Biochemist: The target is the bacterial CRISPR-associated endoribonuclease Cas2: MLLISYDISDTKLRTRFAKFLKKFGERLQYSVFEIRNSERVLINIETQIKQYFEKKFSQNDSIIIFHMSAHCKITRYGFAKNQETDLLIL

The starting minibinder is: SKSMDLSDLSPETRRAVLRQIYLIALGIEPGTPPETRRRAKKKFKKMVADDMSPEEMAEVEEVLAEMSDEEDGESEEDQRIFRKFLARAAQ

Predicted complex (target, then binder):
Amino acid sequence: MLLISYDISDTKLRTRFAKFLKKFGERLQYSVFEIRNSERVLINIETQIKQYFEKKFSQNDSIIIFHMSAHCKITRYGFAKNQETDLLIL
Amino acid sequence: SKSMDLSDLSPETRRAVLRQIYLIALGIEPGTPPETRRRAKKKFKKMVADDMSPEEMAEVEEVLAEMSDEEDGESEEDQRIFRKFLARAAQ
């Protein structure tokens, strides 16, 4: 399973990202999605982040991918300014 | 993009980070009723079960058991550990 958390300030961009993630998984809560751990799905998601979404980020925007396996890996796109605080203040 | 693997953390630090990740995944806020917390945990276990080995599921059960249903379970120490871990992942 992949857990994807995002903090995107622009409403249109945030809505577009949520709509994109709905193709691959379920919303768990505001700005958090559960995604099937598939290599093809992950490549698709990371390609769209790098080529489209990340290029449109404001200074405080970020996307974090939690790889929820035994080796647990975390990948961050964007900026880390207040990300930890924002994630904890749900 | 920057990546960090949890396998390099001490068992205590890994567990603190996992508790924080599970709080995010469960959507549990301060004041959430105990029954709502239990239902969220049950739903989360069902969502992850298909993608996990028996060993990974055993860890999920242990982490969830450490998260109280009867009290607000946000630990300031866990939050500090998690912020530090995320800051390392950003570098």
């Amino acid at each position: 399973m992949l857990l994807i958390s995002y903090d995107i300030s622009d409403t249109k961009l945030r809505t577009r990202f949520a709509k994109f993630l709905k193709k691959f998984g379920e919303r768990l809560q505001y700005s958090v999605f559960e995604i099937r751990n598939s290599e093809r799905v992950l490549i698709n998601i990371e390609t769209q982040i790098k080529q489209y979404f990340e290029k449109k980020f404001s200074q405080n925007d970020s996307i974090i991918i939690f790889h929820m396996s035994a080796h647990c890996k975390i990948t961050r796109y964007g900026f880390a300014k207040n990300q930890e605080t924002d994630l904890l203040i749900l | 993009s920057k990546s960090m693997d949890l396998s390099d953390l001490s068992p205590e630090t890994r567990r603190a980070v996992l508790r924080q990740i599970y709080l995010i995944a469960l959507g549990i806020e301060p004041g959430t009723p105990p029954e709502t917390r239990r239902r969220a945990k049950k739903k989360f276990k069902k969502m992850v079960a298909d993608d996990m080995s028996p060993e990974e599921m055993a860890e999920v059960e242990e982490v969830l058991a450490e998260m109280s249903d009867e009290e607000d379970g946000e630990s300031e120490e866990d939050q500090r550990i998690f912020r530090k871990f995320l800051a390392r992942a950003a570098q």

Structural biologist: Every structure and binding effect here is computed rather than measured, and may be mistaken.

Biochemist: How would binding shift if the binder took on E56M?

Structural biologist: It is predicted to weaken. The change removes a charge from the binder's third helix, but neither version docks convincingly, so no contact explains the decline.

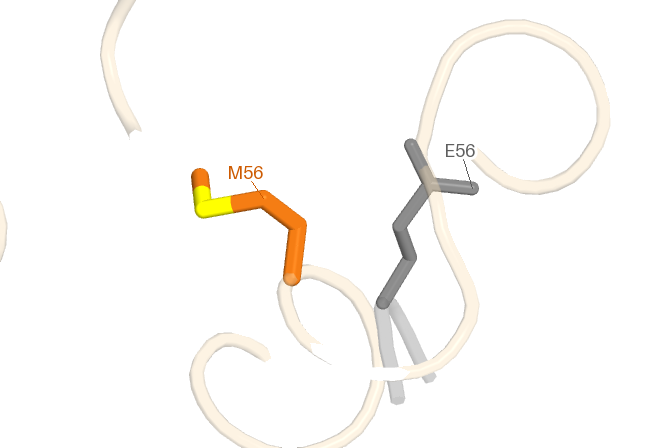
E56M, with no target residue near enough to draw; close-ups show old side chains in gray, new ones in orange and target residues in blue. Dashes in these pictures mark polar contacts in a single prediction; the description keeps to bonds found in a majority of the models.

Biochemist: Do M4L, D5R, I21L and G27L together favour binding or disfavour it?

Structural biologist: The prediction disfavours them. They alter the first strand, the first helix and a loop. With the docking still uncertain, I cannot single out a cause.

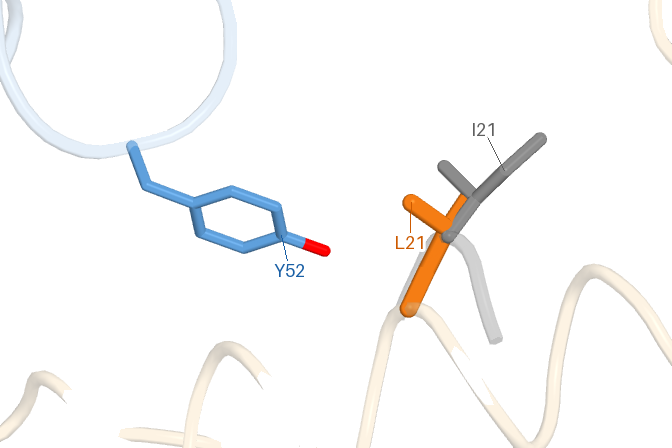
I21L, with target Tyr52.

Biochemist: Would Y22L help or hurt the interaction?

Structural biologist: Hurt, the prediction says. The first helix trades an aromatic ring for a smaller side chain, with no reliable interface to show why that matters.

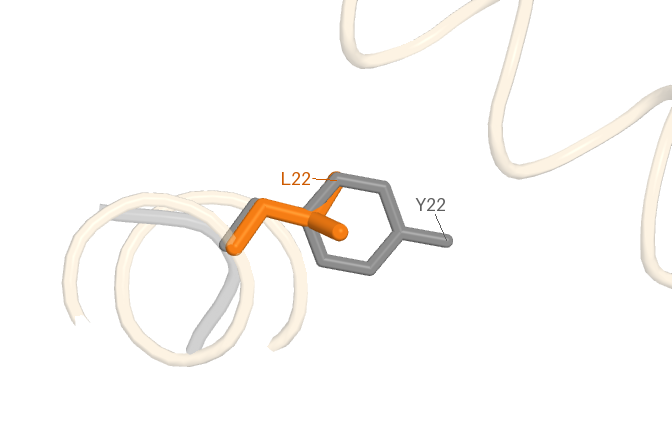
Y22L, with no target residue near enough to draw.

Biochemist: Would Q20T be a step backward?

Structural biologist: No, predicted binding more or less stands still. A shorter polar residue in that helix leaves the docking unresolved, so the starting sequence remains the working design.

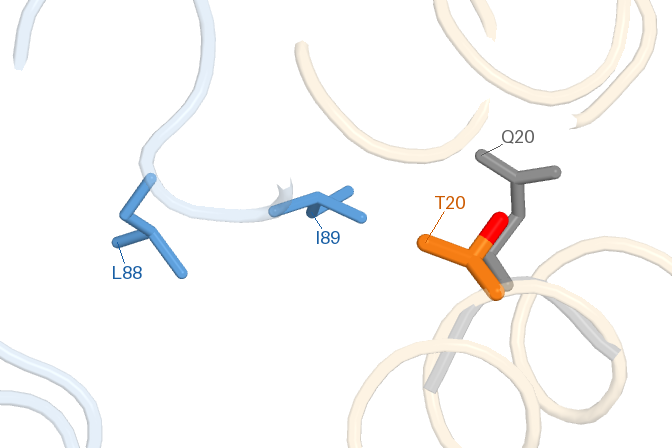
Q20T, with target Leu88 and Ile89.

Biochemist: What would you expect from D51E, S53A and A89L together?

Structural biologist: Expect stronger binding, and a credible docked structure. Glu51, in the binder's second helix, hydrogen-bonds to the target's Met1 backbone and forms a salt bridge with Arg36, despite the like charge of Glu34 nearby. Leu89, in the fourth helix, rests against target Ile74 and Arg76, while Ala53 makes no lasting contact. The credit cannot be divided, and all three enter the working design.

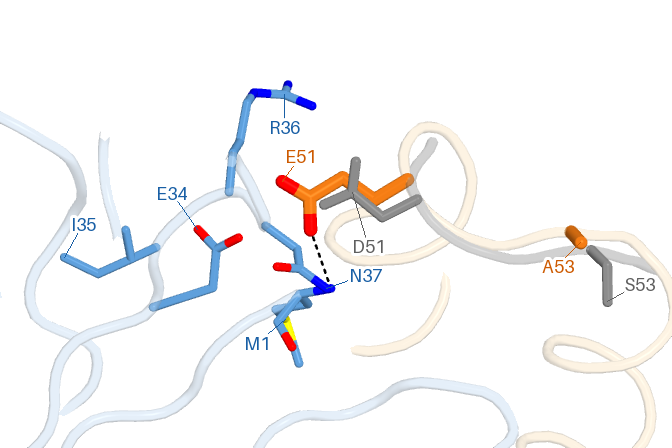
D51E and S53A, with target Met1, Glu34, Arg36 and Asn37.

Biochemist: How would binding shift with Y22A?

Structural biologist: It is predicted to weaken sharply, and the docking becomes unreliable. Binder Tyr22 lies against target Met68, which alanine can hardly reach. Since leucine also fared worse here, the ring may matter, either for that contact or for the binder's own fold.

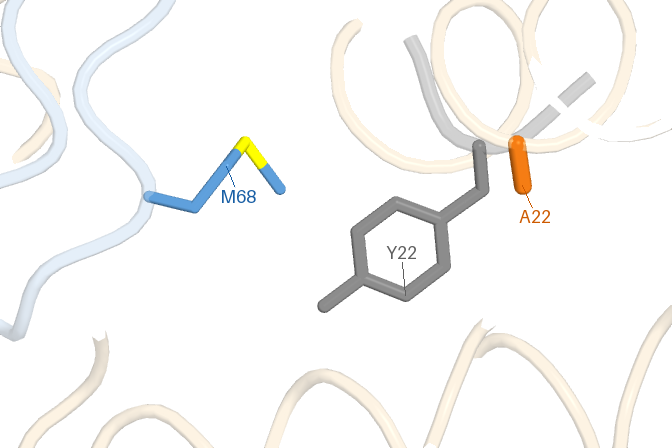
Y22A, with target Met68.

Biochemist: Do L6F, F44I and F82L favour binding or disfavour it?

Structural biologist: The prediction strongly disfavours them, and no dependable complex remains. Binder Leu6 pairs its backbone with target Cys72 and nestles against Cys72 and Ile74. Binder Phe44 touches target Met1, and Phe82 meets target Phe66. The replacements are all hydrophobic, so shape probably matters, though any of them could be responsible.

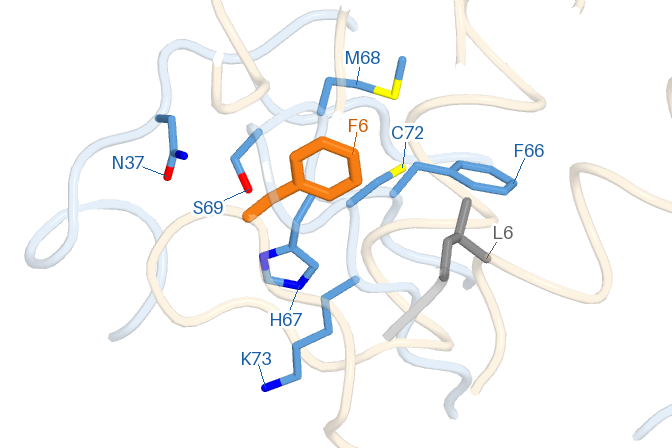
L6F, with target residues including Phe66, Met68, Cys72 and Lys73.

Biochemist: Would D5Y help or hurt?

Structural biologist: Help greatly, by the prediction. In the binder's first strand, Asp5 touches only target His71, whereas tyrosine covers both His71 and Lys73. A broad ring plausibly suits the histidine and the hydrocarbon stretch of the lysine. Elsewhere, binder Gln91 gains a backbone hydrogen bond with target Gly78 and contact with Phe79. Tyr5 joins the working design.

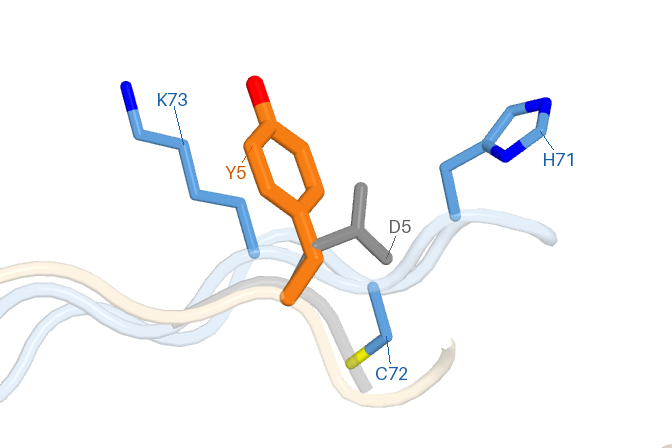
D5Y, with target His71, Cys72 and Lys73.

Biochemist: Would E74V be a step backward?

Structural biologist: No, a predicted step forward, and it is kept. Neither residue in this binder loop holds a steady contact with the target, so the effect seems indirect. The binder shifts, and the backbones of its Ala25 and Leu26 replace Ile24 in hydrogen-bonding to target Gln29. Binder Val48 takes over from Tyr22 against target Met68, so that tyrosine contact appears dispensable.

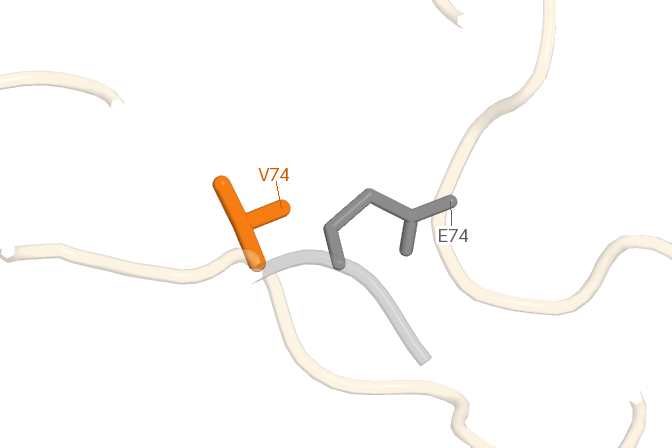
E74V, with no target residue near enough to draw.

Biochemist: What would you expect from M4I, E29G, E35A and E51D?

Structural biologist: Expect much weaker binding. Binder Ile4 preserves the backbone pairing with target Ile74. The shorter Asp51 still bonds to target Met1, but loses the hydrogen bonds Glu51 now makes to Asn37 and Ala70. Binder Gly29 only grazes the target, Ala35 has no lasting contact, and target Gln29 reverts to bonding with binder Ile24. No single change can be blamed.

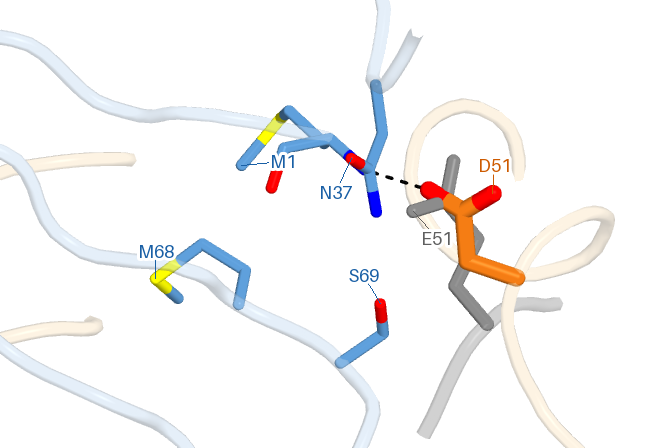
E51D, with target Met1, Asn37, Met68 and Ser69.

Biochemist: How would binding shift with M52Y?

Structural biologist: It is predicted to weaken greatly. Met52, in a binder loop, fits against target Met68, Ser69 and Cys72. Tyrosine adds a hydrogen bond to the Met68 backbone but loses Cys72, and the contacts gained with E74V revert. I infer that a flexible chain fits this spot better than a rigid ring.

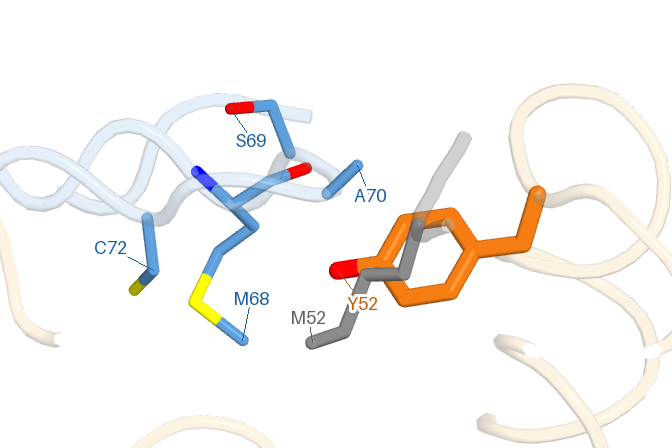
M52Y, with target Met68, Ser69, Ala70 and Cys72.

Biochemist: Do M4I, L26M, E51D and F85L favour binding or disfavour it?

Structural biologist: The prediction favours them, and they enter the working design. Binder Ile4 and Met26 preserve backbone hydrogen bonds to target Ile74 and Gln29. Asp51 loses target Asn37 but holds both Met1 and Ala70, while Leu85 only brushes the Ile74 that Phe85 leaned on. Binder Ser7 gains a hydrogen bond to target His71, and binder Met47 reaches Leu28. M4I and E51D also appeared in a much poorer mutant, so their accompanying changes evidently matter.

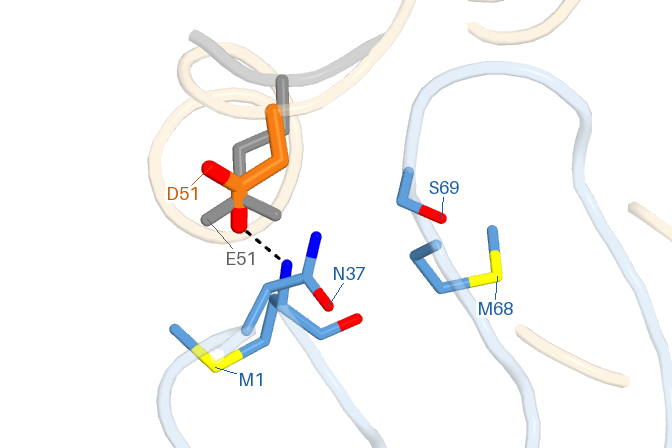
E51D, with target Met1, Asn37, Met68 and Ser69.

Biochemist: Would A53T help or hurt?

Structural biologist: Neither, really, in the prediction. Threonine in this binder loop sits more fully against target Ala70, but binder Ser7 loses its bond to His71 and Met52 its contact with Met68. Gains and losses may cancel, and Ala53 stays.

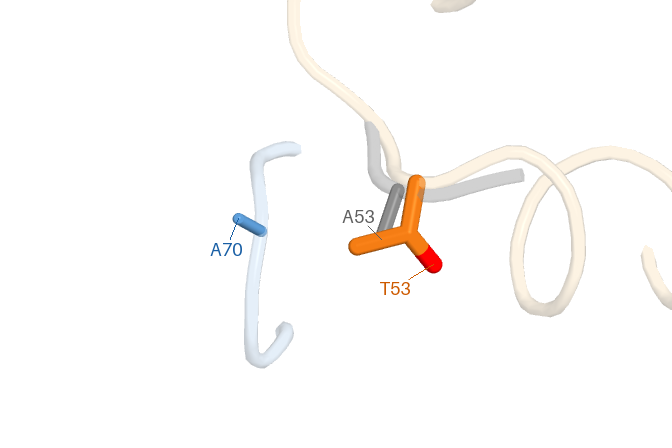
A53T, with target Ala70.

Biochemist: Would S3Y, M26S, E56Y and L89I be a step backward?

Structural biologist: Yes, predicted binding worsens drastically, with no trustworthy docking left. Binder Ser3 hydrogen-bonds to target Thr75, Met26 to Gln29 through its backbone, and Glu56 to the backbone of His71 and Cys72. Binder Leu89 covers target Ile74 and Arg76. Tyrosines might disrupt those close polar contacts, but the effects cannot be separated.

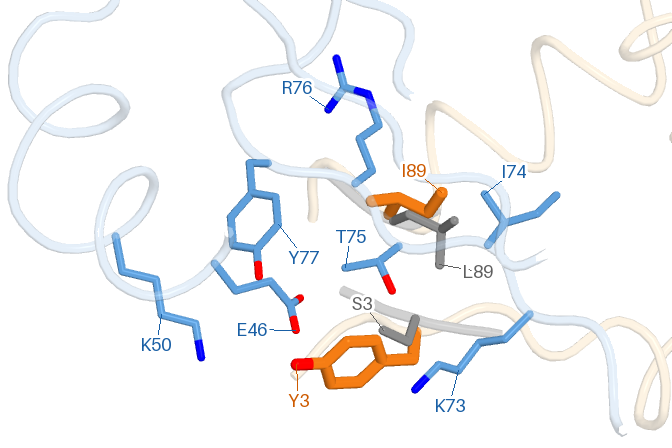
S3Y and L89I, with target residues including Lys73, Ile74, Thr75 and Arg76.

Biochemist: What would you expect from K84A?

Structural biologist: Expect roughly unchanged binding. Neither side chain at this fourth-helix position engages the target steadily, which probably explains the indifference. Lys84 stays.

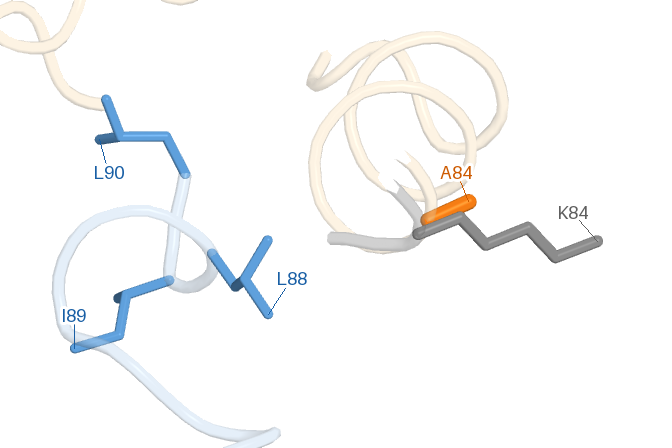
K84A, with target Leu88, Ile89 and Leu90.

Biochemist: How would binding shift with Y5F?

Structural biologist: It is predicted to stay about level. Phenylalanine covers target His71 and Lys73 as tyrosine does, suggesting that the ring matters and the hydroxyl adds little. The working design keeps Tyr5.

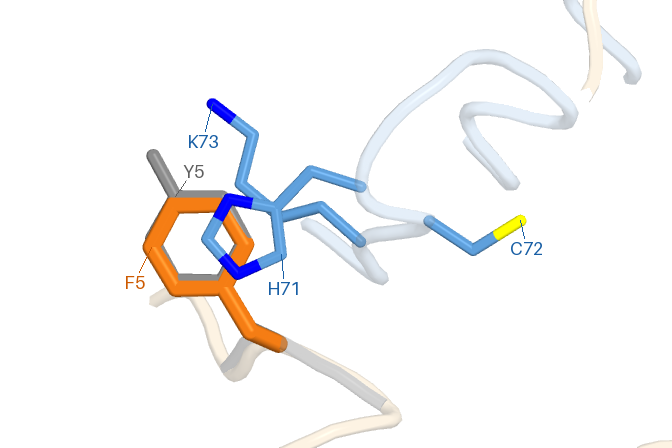
Y5F, with target His71, Cys72 and Lys73.

Biochemist: Which design comes out best overall?

Structural biologist: The working design, which carries M4I, D5Y, L26M, S53A, E74V, F85L and A89L, with position 51 back at aspartate. It docks convincingly and is predicted to bind far better than the start.

Its sequence is: SKSIYLSDLSPETRRAVLRQIYLIAMGIEPGTPPETRRRAKKKFKKMVADDMAPEEMAEVEEVLAEMSDEEDGVSEEDQRIFRKLLARLAQ

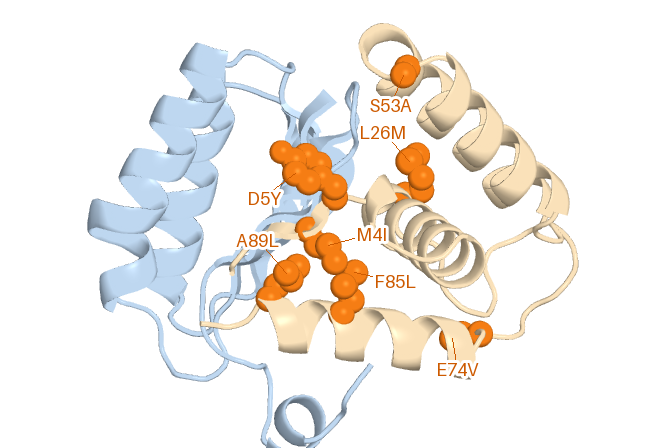
The whole final complex, with the target pale blue, the binder pale orange and side chains that differ from the start as orange spheres.

Biochemist: So what does this target want from a binder?

Structural biologist: The predictions favour an extended segment in which binder residues 2, 4 and 6 pair backbones with target Arg76, Ile74 and Cys72. An aromatic ring at position 5, over target His71 and Lys73, is the best-supported side-chain preference. Serines at 3 and 7 add hydrogen bonds to target Thr75 and His71.

Beside that, the models favour hydrophobic packing. Binder Ile21, Val48 and Met52 surround target Met68, Phe82 meets Phe66, Met47 covers Met1, Leu3 and Leu28, and leucines at 6, 86 and 89 cover the target's Ile64, Ile74 and Arg76 between them. Acidic binder residues at 51 and 56 bond to the target's backbone, while the backbone at 25 and 26 engages target Gln29.

The predictions argue against tyrosine at 52, shrinking Tyr22, or replacing Glu56 with methionine. Reshaping several interface residues at once can also undo the docking, though those mutants leave the individual culprits unknown.